Engineer: How does a small helical binder cover a greasy patch while satisfying the polar groups around it? The target is homeodomain-interacting protein kinase 1-like, from the perch family.

Target sequence: MGNKPISISPDSNLEELYSLPRRYEVLKLLGQGNFGVVLKCLDQDTKKTVAIKVAKVYTDLNEEASMMQVLMDNNLDQQNIVKFYGGFWMNKYLVFEMLDMSLKNYLCKREAPMSPQDIRTVIQQLAKAFDALTTIGVIHTDVTTTNIMLVDHVRQPFKVKLIDFGLAIFKSKAKHVKIHQTPFFWWGLQKI

Starting binder: MDDDDDDEDDERLLKAAARVVRRFRRKGTPDESIEFVARAIASLLKELSGSMSPARLAAILDPE

Predicted complex (target, then binder):
């Protein structure tokens, strides 16, 4: 199968910019932020699309890669957490399963609010993910609708997975660390 | 400021979130870990609902 140019918007030169191995064909820029960028790629060995997180110049994703490996070693990809395939080039590049869109983006697109059943469906899945993380002593620290991804909004409505463990920490290190999404957390800790 | 009603509503939501976490927990998960996760879920629920009250959200989580 040849590596033909795929029509993607103004980022059509991403393969040259990011120097990806020939195994990965860049299809689209999915997002960018302080960490670097996320690319949609075709993995030519498996014929599957993947998401590749690329670190900024002079940085790496070693801490996220190490955390994701712990999660995969404990089979947490079976507990509503994104699957991680590995890193390369000293963890400048991290390879993840491709998901649909963030819950935030889906809710912005959608004209109807979530039904009570839809809310329960999402929260039950996240409770399962959080319980699995807690069992191995991991705290995500940045749980928002941008870090909750739909798997397939058409075929599997409100099936979700937790992503972006770049700020995740072990509970043993988190004794007095504020949790971004729960200002009530340190309130309850003081009582205990 | 008047934060008595907010505190009661938040407590209701936190208790409902904690019940969800207990329903799905693995054996041996400590109680303090349950409250920790319940706070994350409560915060997320407020984001998901937009205008839905904490009491309504609590009822959704714990329908019976």
């Amino acid at each position: 199968m040849g590596n033909k140019p795929i029509s993607i918007s103004p980022d059509s030169n991403l393969e040259e910019l990011y120097s990806l191995p020939r195994r990965y064909e860049v299809l689209k820029l999915l997002g960018q932020g302080n960490f670097g960028v996320v690319l949609k790629c075709l993995d030519q060995d498996t014929k599957k699309t993947v998401a590749i997180k690329v670190a900024k110049v002079y940085t790496d994703l070693n801490e996220e890669a190490s955390m994701m490996q712990v999660l995969m070693d404990n089979n947490l990809d079976q507990q509503n957490i994104v699957k991680f395939y590995g890193g390369f080039w000293m963890n400048k590049y991290l390879v993840f399963e491709m998901l649909d869109m963030s819950l935030k983006n889906y809710l912005c697109k959608r004209e109807a609010p979530m039904s009570p059943q839809d809310i329960r469906t999402v929260i039950q899945q996240l409770a399962k993910a959080f319980d699995a993380l807690t069992t191995i002593g991991v705290i995500h620290t940045d749980v928002t609708t941008t870090n909750i991804m739909l798997v397939d909004h058409v075929r599997q409505p409100f099936k979700v997975k937790l992503i972006d463990f770049g700020l995740a920490i072990f509970k043993s290190k988190a004794k007095h660390v504020k949790i971004h999404q729960t200002p009530f957390f340190w309130w309850g800790l003081q009582k205990i | 400021m008047d934060d008595d009603d907010d505190d009661e509503d938040d407590e209701r939501l936190l208790k409902a979130a904690a019940r969800v976490v207990r329903r799905f927990r693995r054996k041996g998960t400590p109680d303090e870990s349950i409250e920790f996760v319940a706070r994350a879920i409560a915060s997320l629920l407020k984001e998901l609902s937009g205008s839905m009250s904490p009491a309504r959200l609590a009822a959704i989580l714990d329908p019976e």

Analyst: All structures and binding effects here are computed, not measured. Residues numbered up to 64 are the binder's; higher numbers are the target's. The binder's second helix lays F36, V37, I41, L44, L45 and L48 against a largely hydrophobic surface, while R26 and E47 hydrogen-bond to target D131 and T145.

Engineer: What does L45→V/E47→Y do?

Analyst: Predicted affinity falls, and the binder cannot be placed reliably. L45 originally contacts I123, and E47 bonds to both the backbone and side chain of T145. Tyrosine may be unable to replace that carboxylate, though the shorter valine could also contribute.

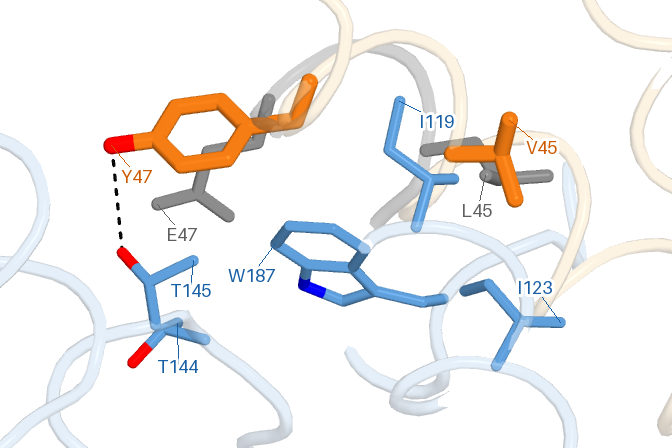
E47→Y/L45→V near target I123 and T145, with old side chains gray, new ones orange and target residues blue. Dashes in these pictures mark polar contacts in a single prediction; the text goes by what most predictions agree on, which may be fewer bonds.

Engineer: And R26→I/F36→L?

Analyst: It scores below the start, with no dependable placement. Loop residue R26 lies against D131 and A132, and F36 against I139, I179 and F185. Losing either the positive charge or the ring could matter.

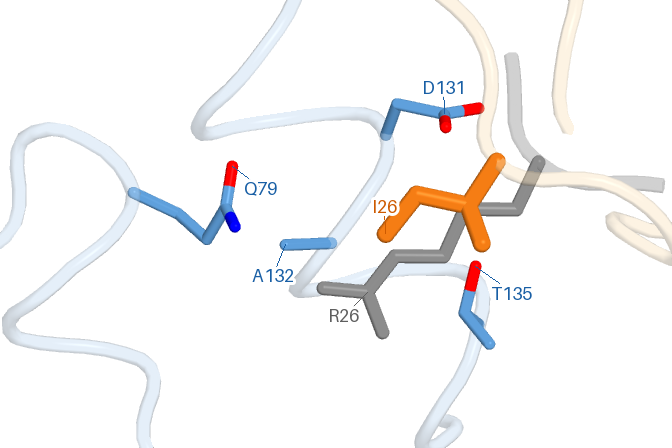
R26→I beside target D131, A132 and T135.

Engineer: What about R25→K/F36→V/L44→W?

Analyst: The modelled interaction gets weaker, and its geometry is uncertain. R25 only grazes D131, but L44 nestles among L126, T144 and I148. Tryptophan may crowd that space, while valine shortens the reach of position 36.

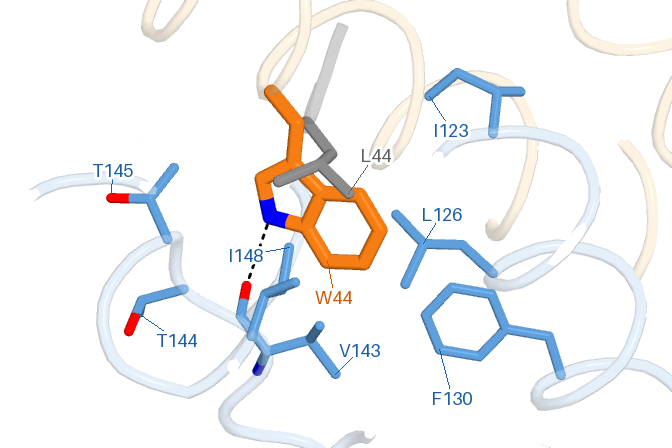
L44→W among target L126, T144 and I148.

Engineer: How does R39→W/I60→R fare?

Analyst: Predicted affinity falls sharply, leaving no trustworthy arrangement. R39 is peripheral, whereas I60, on the third helix, covers P116 and I119. Arginine there would put charge on nonpolar surface near target R120, a plausible cost.

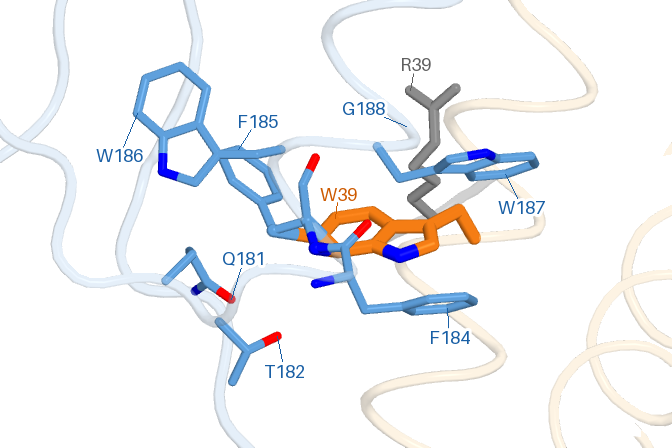
R39→W near target F184, F185 and G188.

Engineer: Next is I41→V/L44→R/L45→P.

Analyst: The calculation strongly disfavors it and finds no convincing binding mode. All three original residues cover the hydrophobic patch around I123 and L126. The variant trims one, charges another and puts proline inside a helix, so the causes are inseparable.

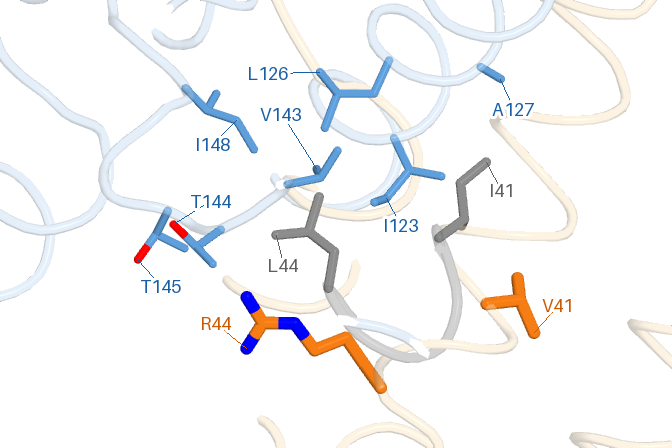
L44→R/I41→V near target I123, L126 and I148, with the variant laid onto the earlier design's pose.

Engineer: And R26→F/S43→T?

Analyst: This is expected to reduce affinity, and the placement is unreliable. S43 has no lasting target contact, so suspicion falls on exchanging arginine for a ring beside acidic D131, though threonine also suits helices poorly.

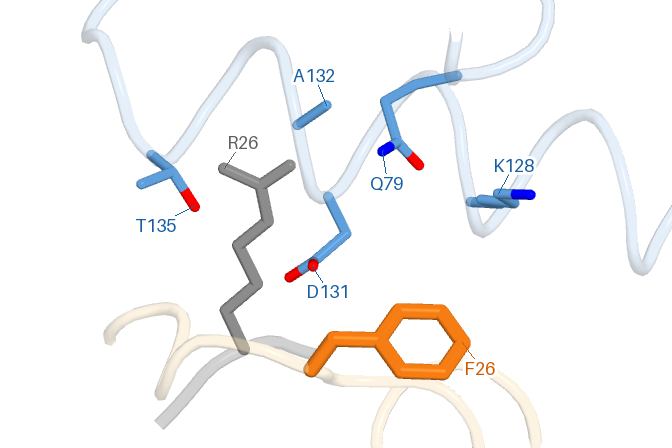
R26→F near target D131 and A132.

Engineer: What happens with V20→I/R25→F/L44→E?

Analyst: It scores far below the start, without a credible pose. V20 and R25 only skim the target. Burying a carboxylate where L44 meets L126 and I148 seems the likeliest penalty.

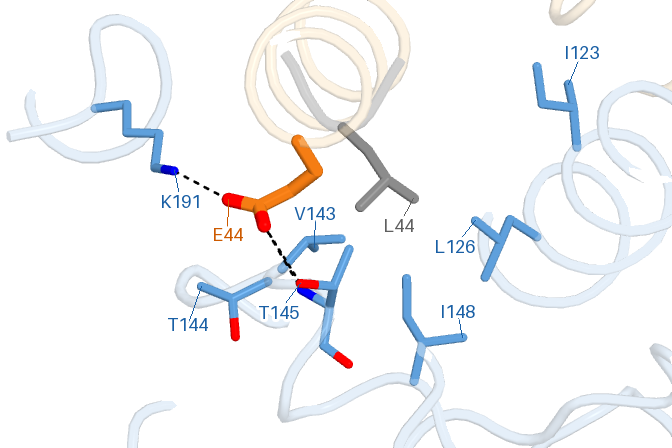
L44→E facing target L126, T144 and I148.

Engineer: And F36→R/I41→A/L44→I?

Analyst: Predicted affinity falls, and no new contacts can be trusted. Alanine probably cannot span I123, A127 and F130 as I41 does, but two other interface residues change with it.

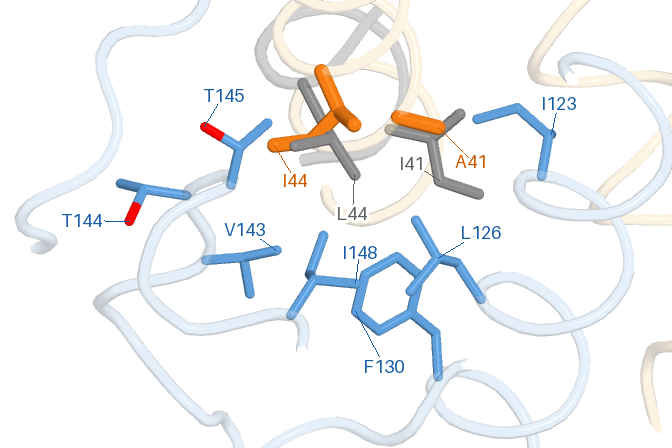
L44→I/I41→A near target I123, L126 and F130.

Engineer: What does V37→N/M52→Y give?

Analyst: Predicted affinity rises sharply, making this the working design. N37 keeps valine's contact with F130 and adds a hydrogen bond to T134. Where M52 just brushes I119, Y52 rests against it and bonds to the M114 backbone. A40 also reaches F130, although S33 loses its bond to K171. Both substitutions combine packing with polar pairing, and either could drive the gain.

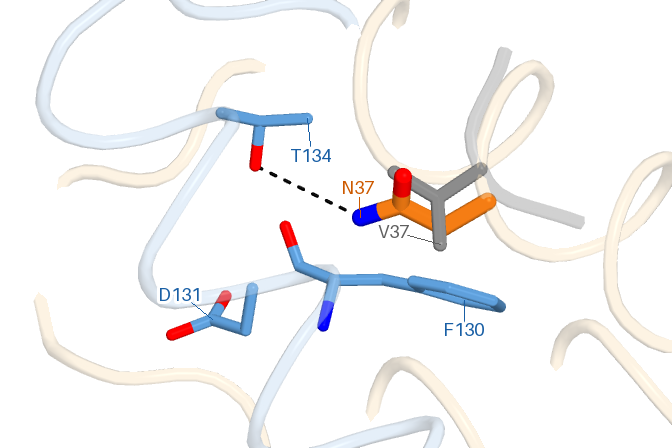
V37→N beside target F130, D131 and T134.

Engineer: On that background, what about R26→F/I41→F?

Analyst: The modelled interaction gets much weaker, and the binder shifts. F26 loses arginine's salt bridge and backbone bond to D131. F41 retains F130 but leaves I123 and A127, while N37 and A40 come off F130. The ring at 41 may be too bulky for close seating.

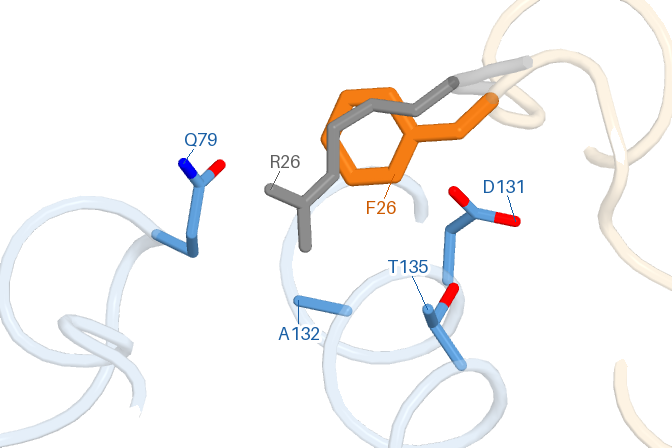
R26→F near target D131, A132 and T135.

Engineer: And D10→L/F36→R/P63→Q?

Analyst: It scores above the working design and replaces it, in a shifted pose. Unlike D10, L10 reaches the target, at L189. F36 by now only brushes L189, whereas R36 lies against I139, despite the nearby positive K171. Q63 gains a slight contact with R120. Added nonpolar contact may explain the improvement, but no substitution is isolated.

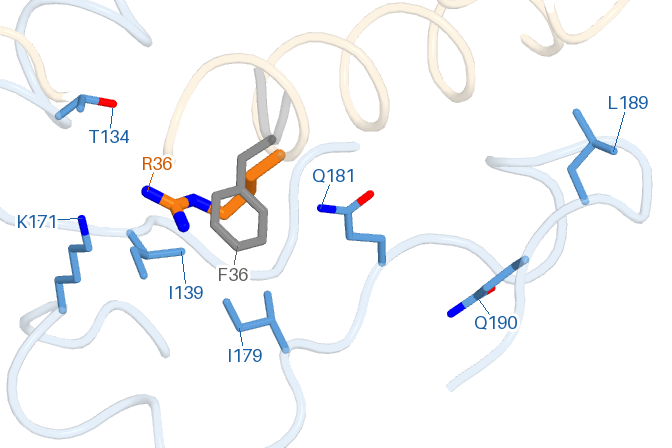
F36→R near target I139, K171 and L189.

Engineer: How about R26→I/E35→D?

Analyst: The calculation disfavors it. I26 gives up both the salt bridge and the backbone bond to D131, and neither acid at 35 engages the target. That points to the lost arginine, although aspartate could also destabilize the helix.

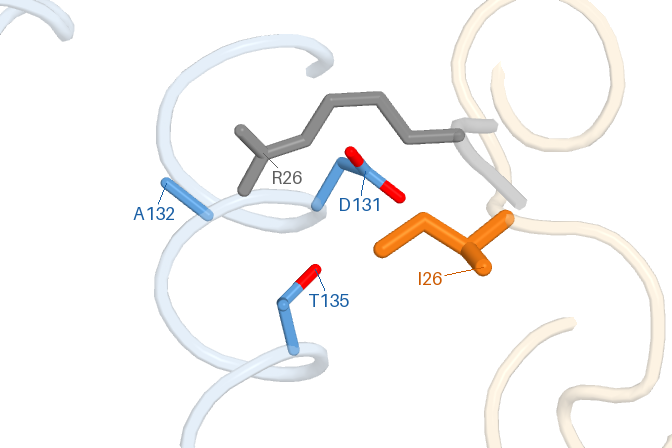
R26→I beside target D131, A132 and T135.

Engineer: What of E11→R/L57→I?

Analyst: Predicted affinity is essentially unchanged, so the working design stays. Position 11 remains off the interface, and either residue at 57 only skims I119. Elsewhere, L48 gains I119 while E47 loses its bond to the T145 backbone.

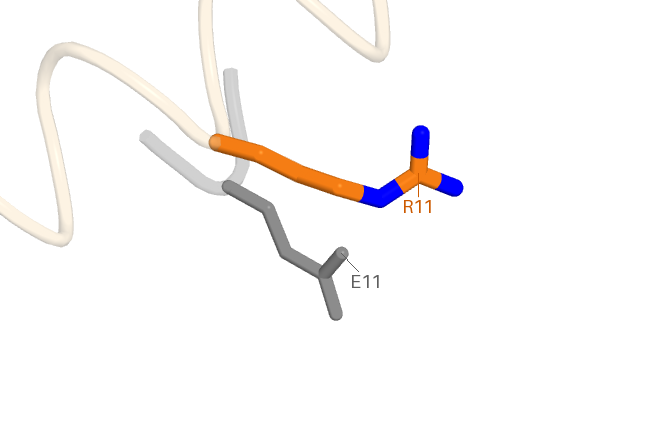
E11→R, with no target residue close enough to be drawn.

Engineer: And R26→T/R36→T/I60→K?

Analyst: It is expected to reduce affinity greatly, and the pose moves. T26 still hydrogen-bonds to D131 but cannot form a salt bridge. T36 loses I139, and K60 keeps P116 but loses I119. Each sheds an interaction, so the cost may be shared.

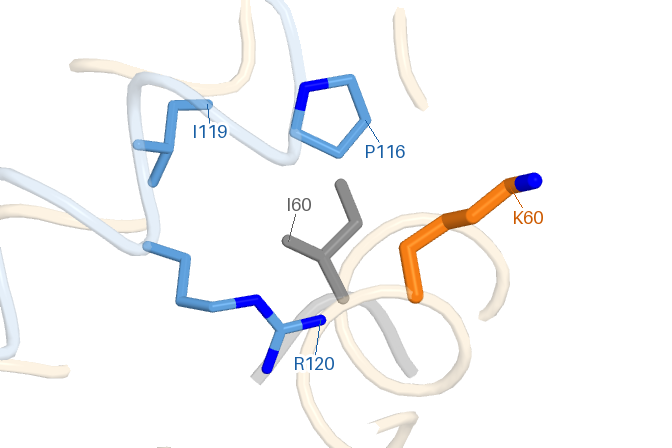
I60→K near target P116, I119 and R120.

Engineer: What does D5→E/P30→S do?

Analyst: It scores about level and is not kept. Position 5 stays clear of the target. In a shifted pose, S30 bonds to K171, which proline only grazes, and S33 does too. T29 loses its bond to D131, perhaps offsetting the gains.

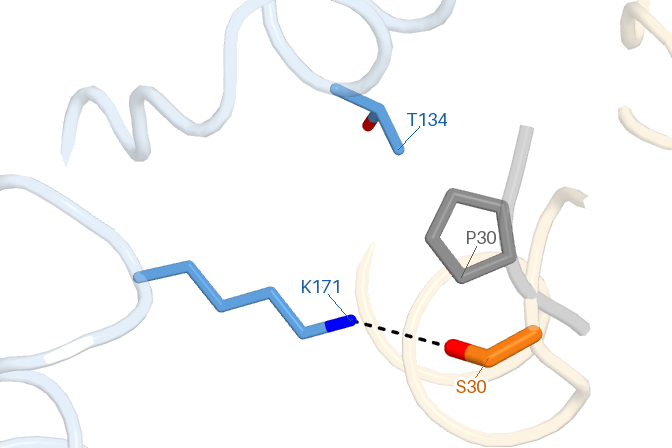
P30→S near target T134 and K171.

Engineer: And S33→D/L45→A?

Analyst: The modelled interaction gets stronger, and this becomes the working design. D33 keeps serine's contact with T134 and forms a salt bridge with K171, while R36 no longer sits close to that lysine. A45 largely withdraws from I123, but L48 gains I119 and R26 bonds to T135. Bonds from T29 to D131 and from I60 to R120 disappear. Charge pairing is a plausible explanation, though alanine may help the helix settle.

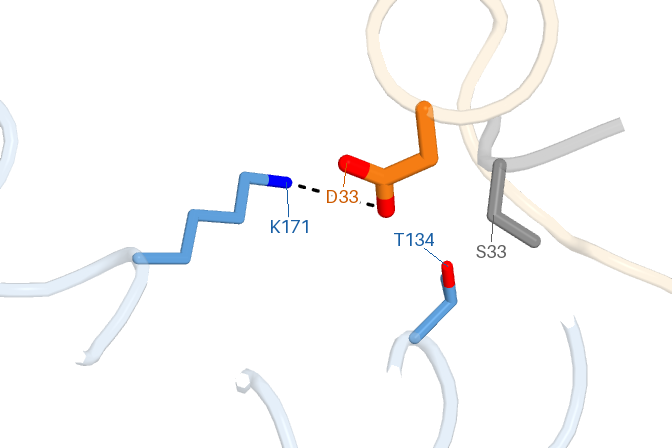
S33→D beside target T134 and K171.

Engineer: What about I41→L/L44→I?

Analyst: Predicted affinity holds about steady, so neither is carried forward. L41 adds L126 to its partners, and I44 adds V143 and T144, but E47 loses its bond to the T145 backbone and L48 leaves I123. The patch apparently tolerates this exchange of similarly sized aliphatic side chains.

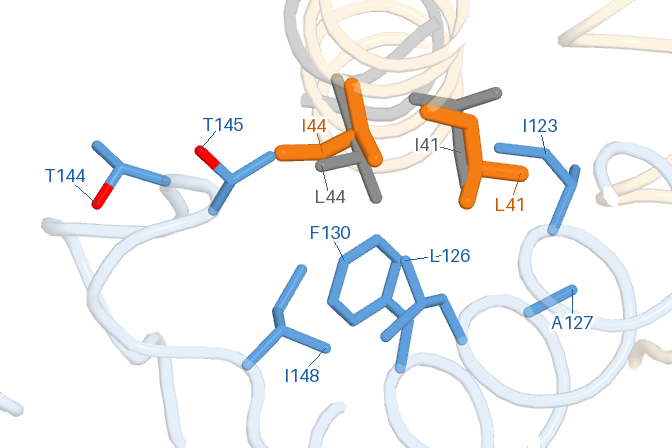
L44→I/I41→L against target I123, L126, F130 and I148.

Engineer: Which design comes out best overall?

Analyst: The one carrying D10→L/S33→D/F36→R/V37→N/L45→A/M52→Y/P63→Q. It scores far above the start, with a confidently predicted interface.

Final binder: MDDDDDDEDLERLLKAAARVVRRFRRKGTPDEDIERNARAIASLAKELSGSYSPARLAAILDQE

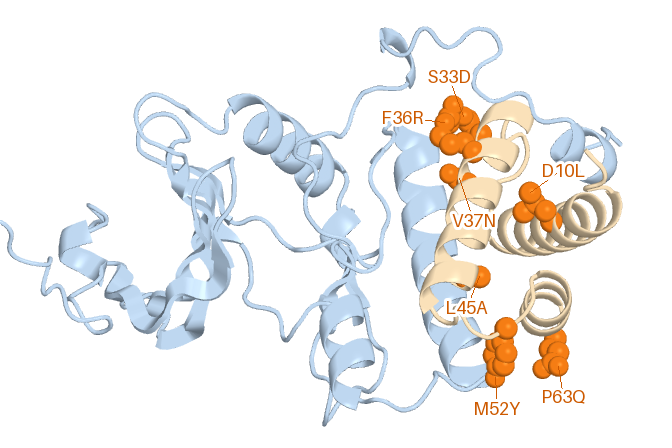
The final complex, with the target pale blue, the binder pale orange and side chains that differ from the start as orange spheres.

Engineer: So what does this target want from a binder?

Analyst: The predictions favor a hydrophobic center with matched polar edges, although combined substitutions leave individual contributions uncertain. Leucine or isoleucine at binder positions 41 and 44 covers target I123, L126, F130 and I148. L48, Y52 and I60 gather around I119, and position 45 can be small. At the edges, the favored pairings are R26 with D131, D33 with K171, N37 with T134 and E47 with T145.

The calculations argue against charge at 44 or 60, large rings at 41 or 44, proline in the second helix, and giving up the arginine at 26.